Q: The target is an antitoxin Xre/MbcA/ParS-like toxin-binding domain-containing protein from the Parcubacteria group.

Target sequence: MSVNVAVWDAVQDTLGVDITAALITGQARICKARAKFFEYDADPQNAPVEVIKRFNFVTKIVFLLEGSYNDFGIQRWFLRKRAQLDDASPLEILKGDWDPQDPEPQKVLKLAKETYGGQSAT

Starting nanobody, numbered sequentially: EVQLVESGGGLVQPGGSLRLSCTASGMISGIRGMGWYRQAPGNQRELAATIFAYGVIIYADSVKGRFTISRDKNTVYLQMNSLKPEDTAVYYCHLLRRSSDSPPYIYWGQGTQVTVSS

Structure prediction before any mutation:
Amino acid sequence: MSVNVAVWDAVQDTLGVDITAALITGQARICKARAKFFEYDADPQNAPVEVIKRFNFVTKIVFLLEGSYNDFGIQRWFLRKRAQLDDASPLEILKGDWDPQDPEPQKVLKLAKETYGGQSAT
Amino acid sequence: EVQLVESGGGLVQPGGSLRLSCTASGMISGIRGMGWYRQAPGNQRELAATIFAYGVIIYADSVKGRFTISRDKNTVYLQMNSLKPEDTAVYYCHLLRRSSDSPPYIYWGQGTQVTVSS
């Protein structure tokens, strides 16, 4: 039940507030997601357990993508629809109240693992 | 610029153990992660294990519980226990470098062969 504040700041810097809020807060509407995100950002170590679980899962995806993309590319990666996800985007799957252990979030992680280091070697 | 020197591969019987190590040399700032990919003959490369900054660790599902990645400064280690024939592959060390002033970049080692057979 903990989060590393340096990781919290790094992921937020990479994704920006709106994408981070949509991914982790459990709120489907952006205004509510943004409001909840600012509440947690004031003290990330005390965020709800479900928010911390989603954040830690998103962190793995972001760090895997850092090998292939700059910040803008990572943001677009979450927004782009993909045939591997039945024409959904990663954000559409990881929006609202999702559980990292469910099959659809696991497909997103698998896609990120396949991206890591394999597309633009040397 | 950056060189990765791998060691620890070899031949081992099923159920055995090996420990891989990889040391990075050169001017190294912005290390975001270090880890190991593997590639069996006829297969695509797959991530085996990576340890990122702040202790974030990712394993392939096929090695969880059997492999342990750790890092001490510029050296990454992969302890491989309960080895199976399907772990046979060339294991490539990698280092992800990222800084605010440069695009991300991955350095690769030359690979070390791990063979698990009776």

A: All structures and binding changes here are computed predictions, not experimental observations.

Q: What does I106V do in the nanobody's CDR3?

A: It ranks worse than the start, which remains the current lead. Valine still meets target G67, but binder L47 and F52 lose target Y116, and a backbone hydrogen bond to target K113 disappears. The shorter side chain may subtly change how the nanobody sits.

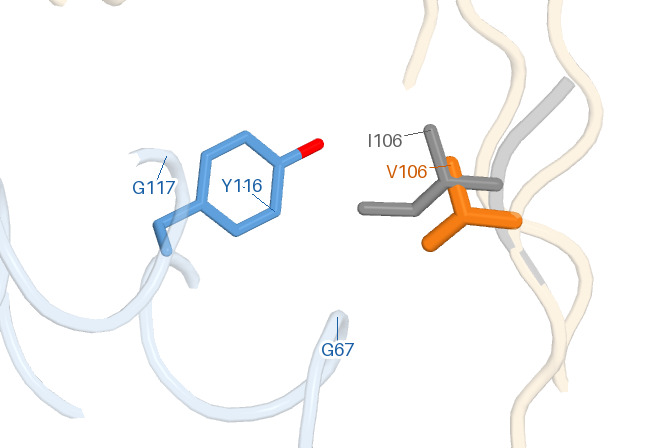
I106V near target G67, Y116 and G117, with the old side chain gray, the new one orange and target residues blue. Dashes in these pictures mark polar contacts in a single prediction; the text goes by what most predictions agree on, which may be fewer bonds.

Q: And I106H at the same position?

A: Predicted binding is greatly improved, making this the current lead. Histidine keeps the contact with target G67, hydrogen-bonds to its backbone and reaches G117. Glycines leave their backbone accessible, which probably suits a flat, polar ring. The gain comes despite binder H94 losing its hydrogen bond to target Y116, and binder R98 its salt bridge to target D71.

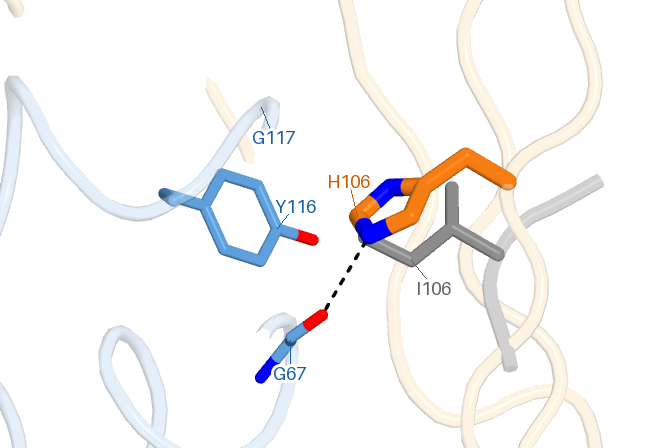
I106H with target G67, Y116 and G117.

Q: How does V56W in CDR2 fare?

A: It scores far below the current lead. Valine rests on target F63, whereas tryptophan lies against K60, L64 and K113. The pose shifts, and binder Y37 loses its hold on target Y116 and G117, suggesting that the ring is too bulky here.

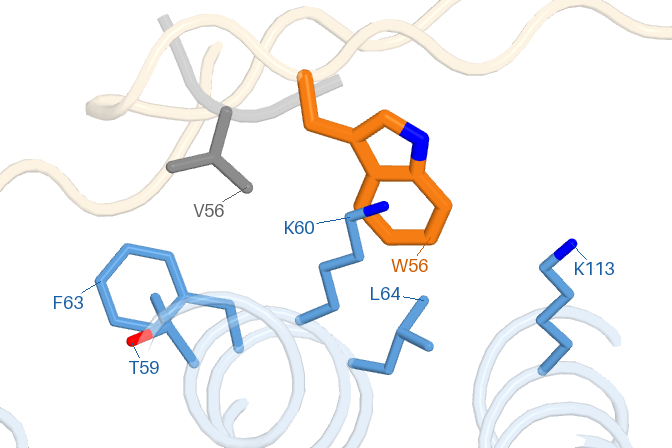
V56W among target T59, K60, F63, L64 and K113.

Q: What about H94L, at the base of CDR3?

A: It ranks much worse. Histidine sits against target Y116, while the leucine variant has no reliable predicted pose. The tyrosine may need a flat or polar partner.

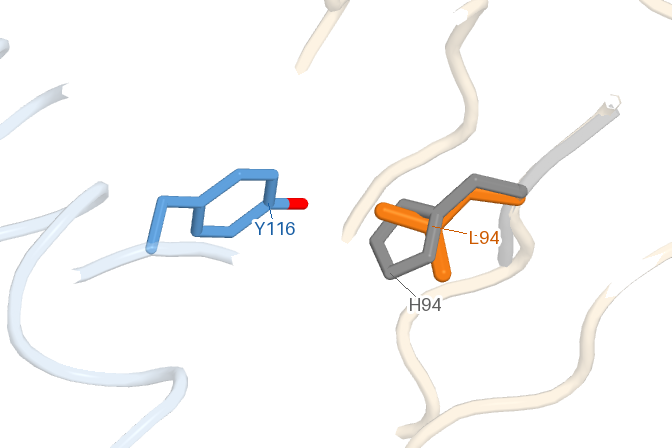
H94L overlaid on the earlier design's pose, beside target Y116.

Q: What happens with G33Q in CDR1?

A: Predicted binding is sharply reduced. Glycine only grazes target Y116, and with glutamine no placement is convincing. There may be no room for a long side chain, or the loop may need glycine's flexibility.

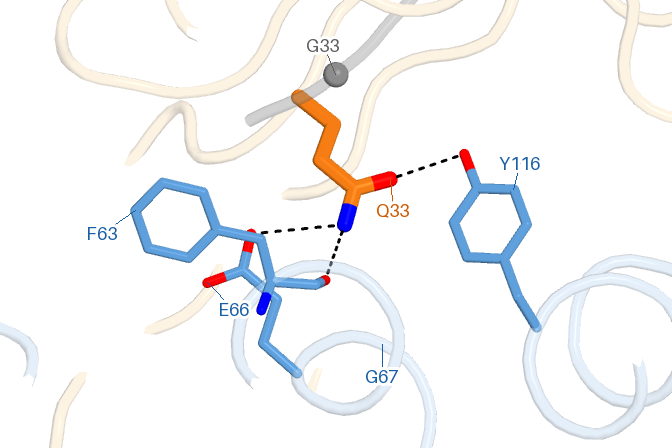
G33Q near target F63, E66, G67 and Y116.

Q: How does F52T in CDR2 compare?

A: It scores far below the current lead. Phenylalanine spans target F63, L64 and Y116, but threonine reaches only F63. Contacts gained elsewhere, including a salt bridge from binder R98 to target E66, apparently cannot replace that hydrophobic coverage.

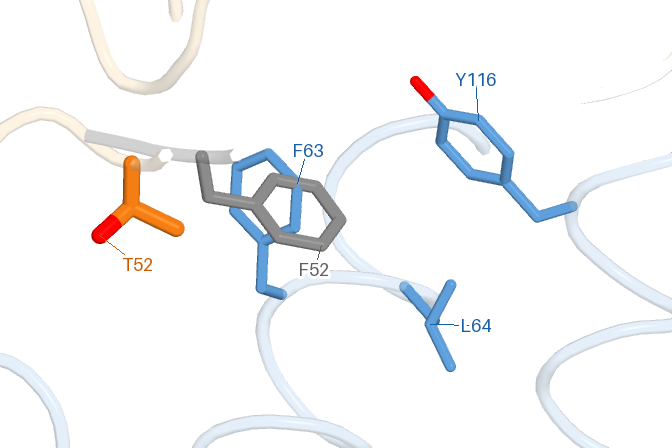
F52T with target F63, L64 and Y116.

Q: What does Y54G do in the same loop?

A: This variant ranks far worse. Tyrosine covers target A6, V7 and F63, and without it the complex cannot be modelled confidently. That nonpolar patch probably helps anchor CDR2.

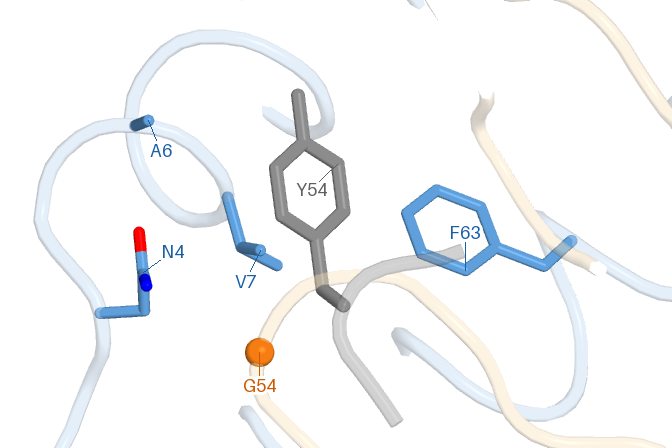
Y54G near target N4, A6, V7 and F63.

Q: What comes of H106L in CDR3?

A: Predicted binding is strongly reduced. Leucine touches target G117 but gives up both the packing and the hydrogen bond at G67. Like isoleucine and valine, it cannot donate a side-chain hydrogen bond, which may explain histidine's advantage.

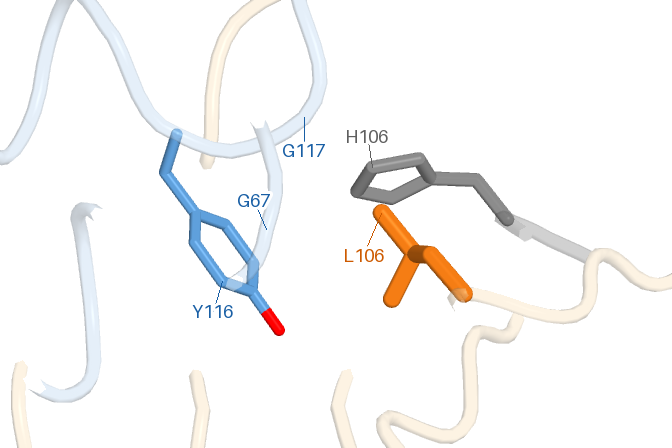
H106L with target G67, Y116 and G117.

Q: And L96F, also in CDR3?

A: It ranks much worse. Leucine lies against target G67, while phenylalanine leaves the binding pose uncertain. A rigid ring may not fit so close to the target's helix.

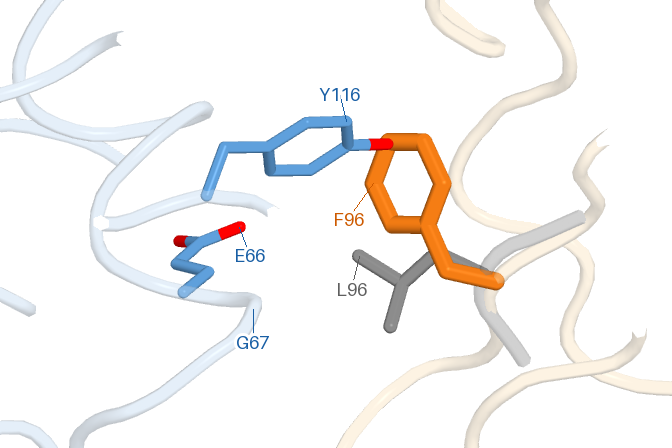
L96F overlaid on the earlier design's pose, near target E66, G67 and Y116.

Q: How does the round with Y54R in CDR2 go?

A: The design scores far below the current lead, and no dependable pose emerges. Arginine's charged, flexible side chain is probably a poor substitute for tyrosine on nonpolar target A6, V7 and F63.

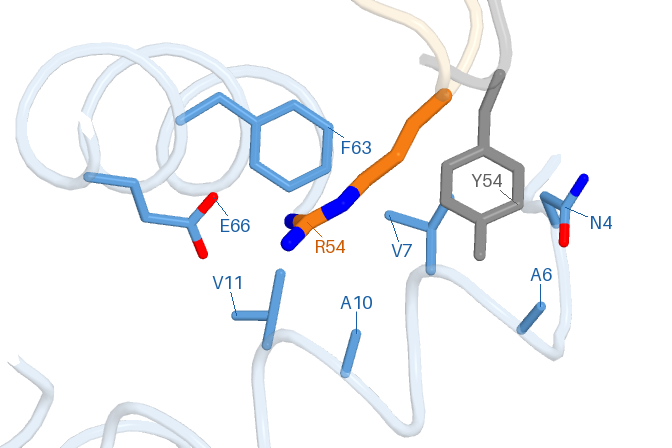
Y54R overlaid on the earlier design's pose, with target residues including A6, V7, F63 and E66.

Q: What about nearby F52W?

A: Predicted binding is greatly reduced. Phenylalanine fits against target F63, L64 and Y116, but tryptophan yields no trustworthy pose. Together with the threonine result, this suggests a site selective for size as well as hydrophobicity.

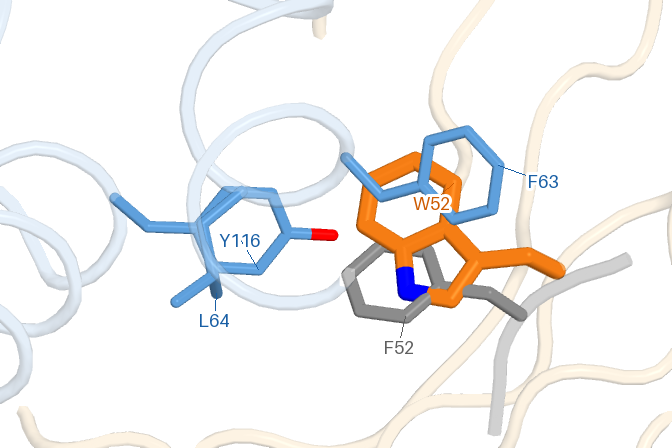
F52W with target F63, L64 and Y116.

Q: What does P104H do in CDR3?

A: It ranks worse. Proline touches target G67, and histidine meets E66 instead. A larger side chain may sit less comfortably here, though the contacts do not settle the cause.

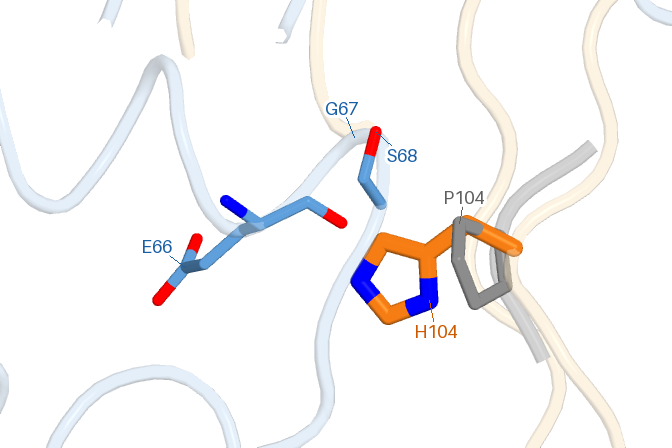
P104H near target E66, G67 and S68.

Q: And H94F, at the base of that loop?

A: It scores far below the current lead, with no credible pose to replace the one holding histidine against target Y116. Since both leucine and phenylalanine fall short, histidine's polarity or exact shape probably matters more than simply having a ring.

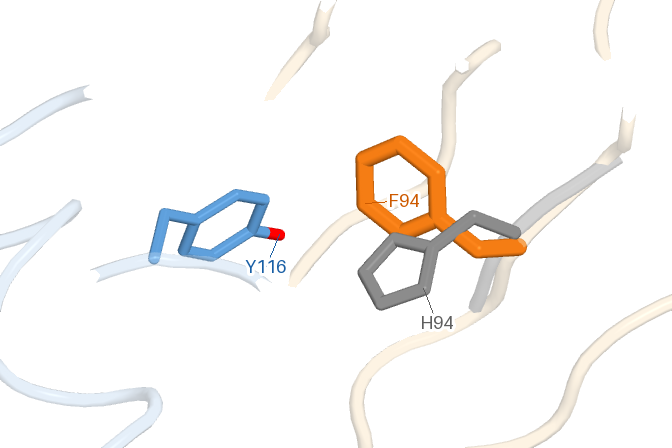
H94F overlaid on the earlier design's pose, beside target Y116.

Q: How does A53I in CDR2 fare?

A: It ranks better and becomes the current lead, carrying I106H with it. Both alanine and isoleucine only brush target F63. However, binder V56 gains a contact with target T59, and binder K64 no longer sits near the like-charged target K113. The benefit may be indirect, through how the loop settles.

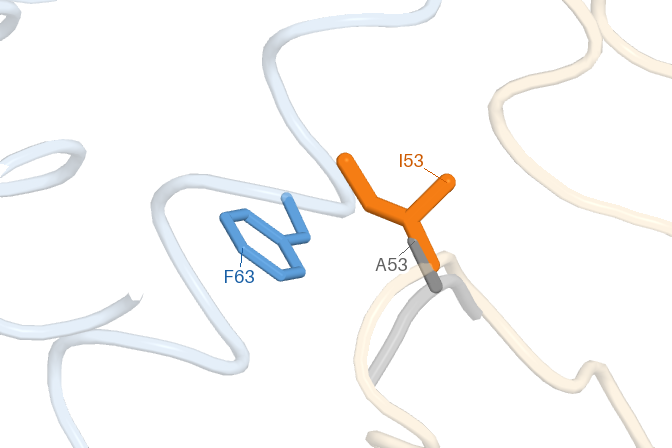
A53I beside target F63.

Q: What happens with L96Q in CDR3?

A: Predicted binding is sharply reduced. In the current lead, leucine nestles against target G67 and Y116. Glutamine trades this for a hydrogen bond to Y116, and binder R98 loses its bonds to the backbone of target E66 and Y69. With phenylalanine also disfavored, the spot seems to want a medium-sized aliphatic residue.

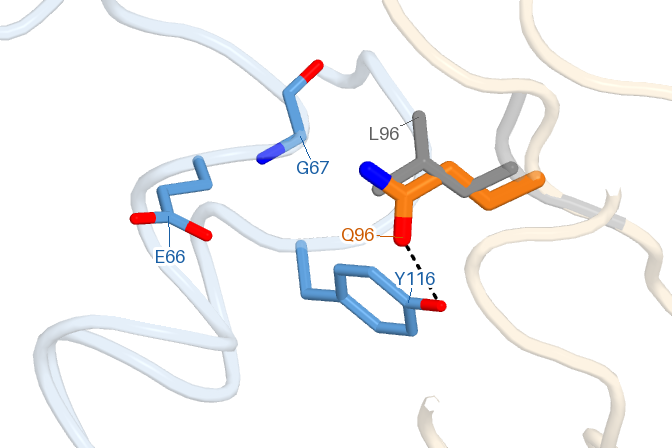
L96Q with target E66, G67 and Y116.

Q: And P104A in the same loop?

A: Predicted binding is essentially unchanged, so the current lead keeps proline. Alanine retains the contact with target G67 and drops the one with S68. Given the histidine result, compactness may count for more than proline's rigidity.

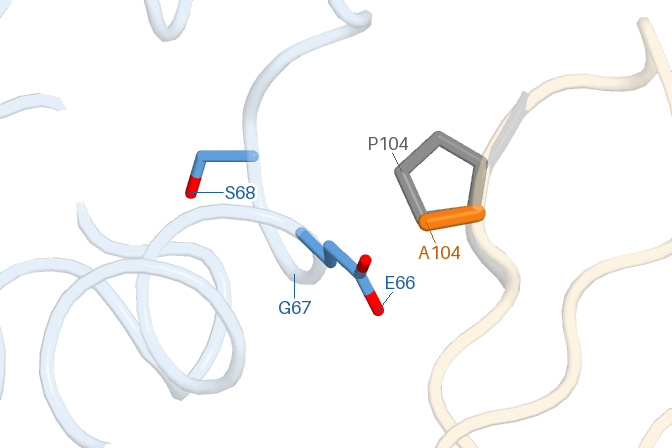
P104A near target E66, G67 and S68.

Q: What does S102G do, further along the CDR3 tip?

A: It scores above the current lead and replaces it. Neither serine nor glycine touches the target consistently, and binder R98 loses its packing against target E66, so the contacts do not explain the gain. Glycine might ease the loop's turn.

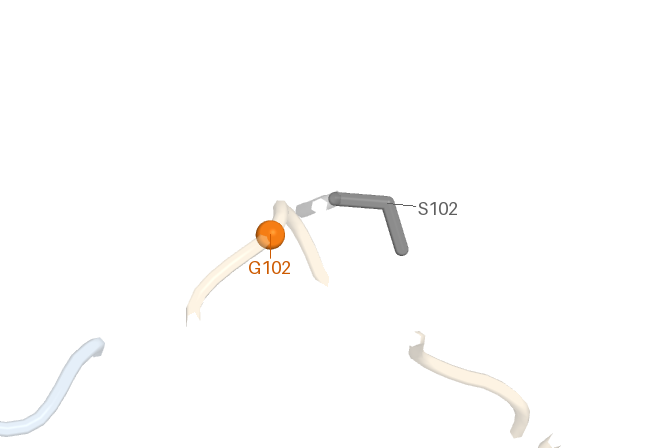
S102G, with no target residue close enough to be drawn.

Q: How does Y54V in CDR2 compare?

A: It ranks worse and is not kept. Valine holds target V7 and F63 but misses A6, and binder I53 loses its light contact with F63. The drop is milder than with glycine or arginine on an earlier lead, suggesting that hydrophobicity preserves part of tyrosine's role.

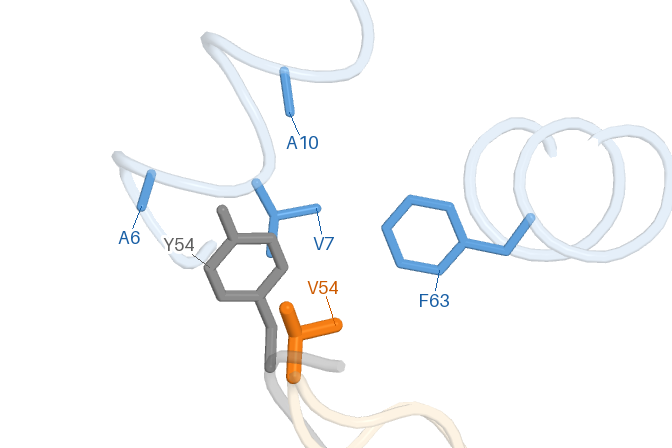
Y54V with target A6, V7, A10 and F63.

Q: Which design is best overall?

A: The one carrying A53I/S102G/I106H. It ranks far better than the start, and its interface is predicted with confidence.

Final sequence: EVQLVESGGGLVQPGGSLRLSCTASGMISGIRGMGWYRQAPGNQRELAATIFIYGVIIYADSVKGRFTISRDKNTVYLQMNSLKPEDTAVYYCHLLRRSSDGPPYHYWGQGTQVTVSS

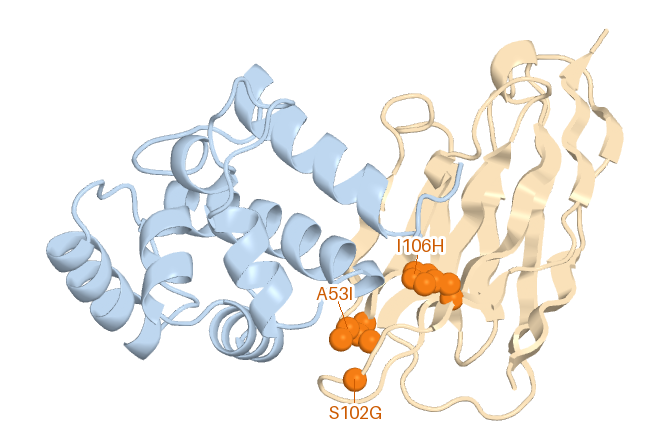
The whole final complex, with the target pale blue, the binder pale orange and the side chains of A53I/S102G/I106H as orange spheres.

Q: What does this target want from a binder?

A: The predictions favor well-fitted hydrophobic side chains from CDR2: phenylalanine at 52 across target F63, L64 and Y116, tyrosine at 54 over target A6, V7 and F63, valine at 56 and isoleucine at 53. Around target G67 and Y116, they favor binder H94, L96 and H106, whose ring hydrogen-bonds to the G67 backbone. Glycine is preferred at binder positions 33 and 102, and a compact residue at 104.

Binder R32 and R98 supply polar contacts around target E66, while binder Y37, L47 and T50 help surround target Y116, though no edit tests them directly.

The predictions argue against extra bulk at binder positions 33, 52, 56, 96 and 104, shrinking 52 or 54, charge at 54, a polar residue at 96, and purely hydrophobic replacements for the histidines at 94 and 106.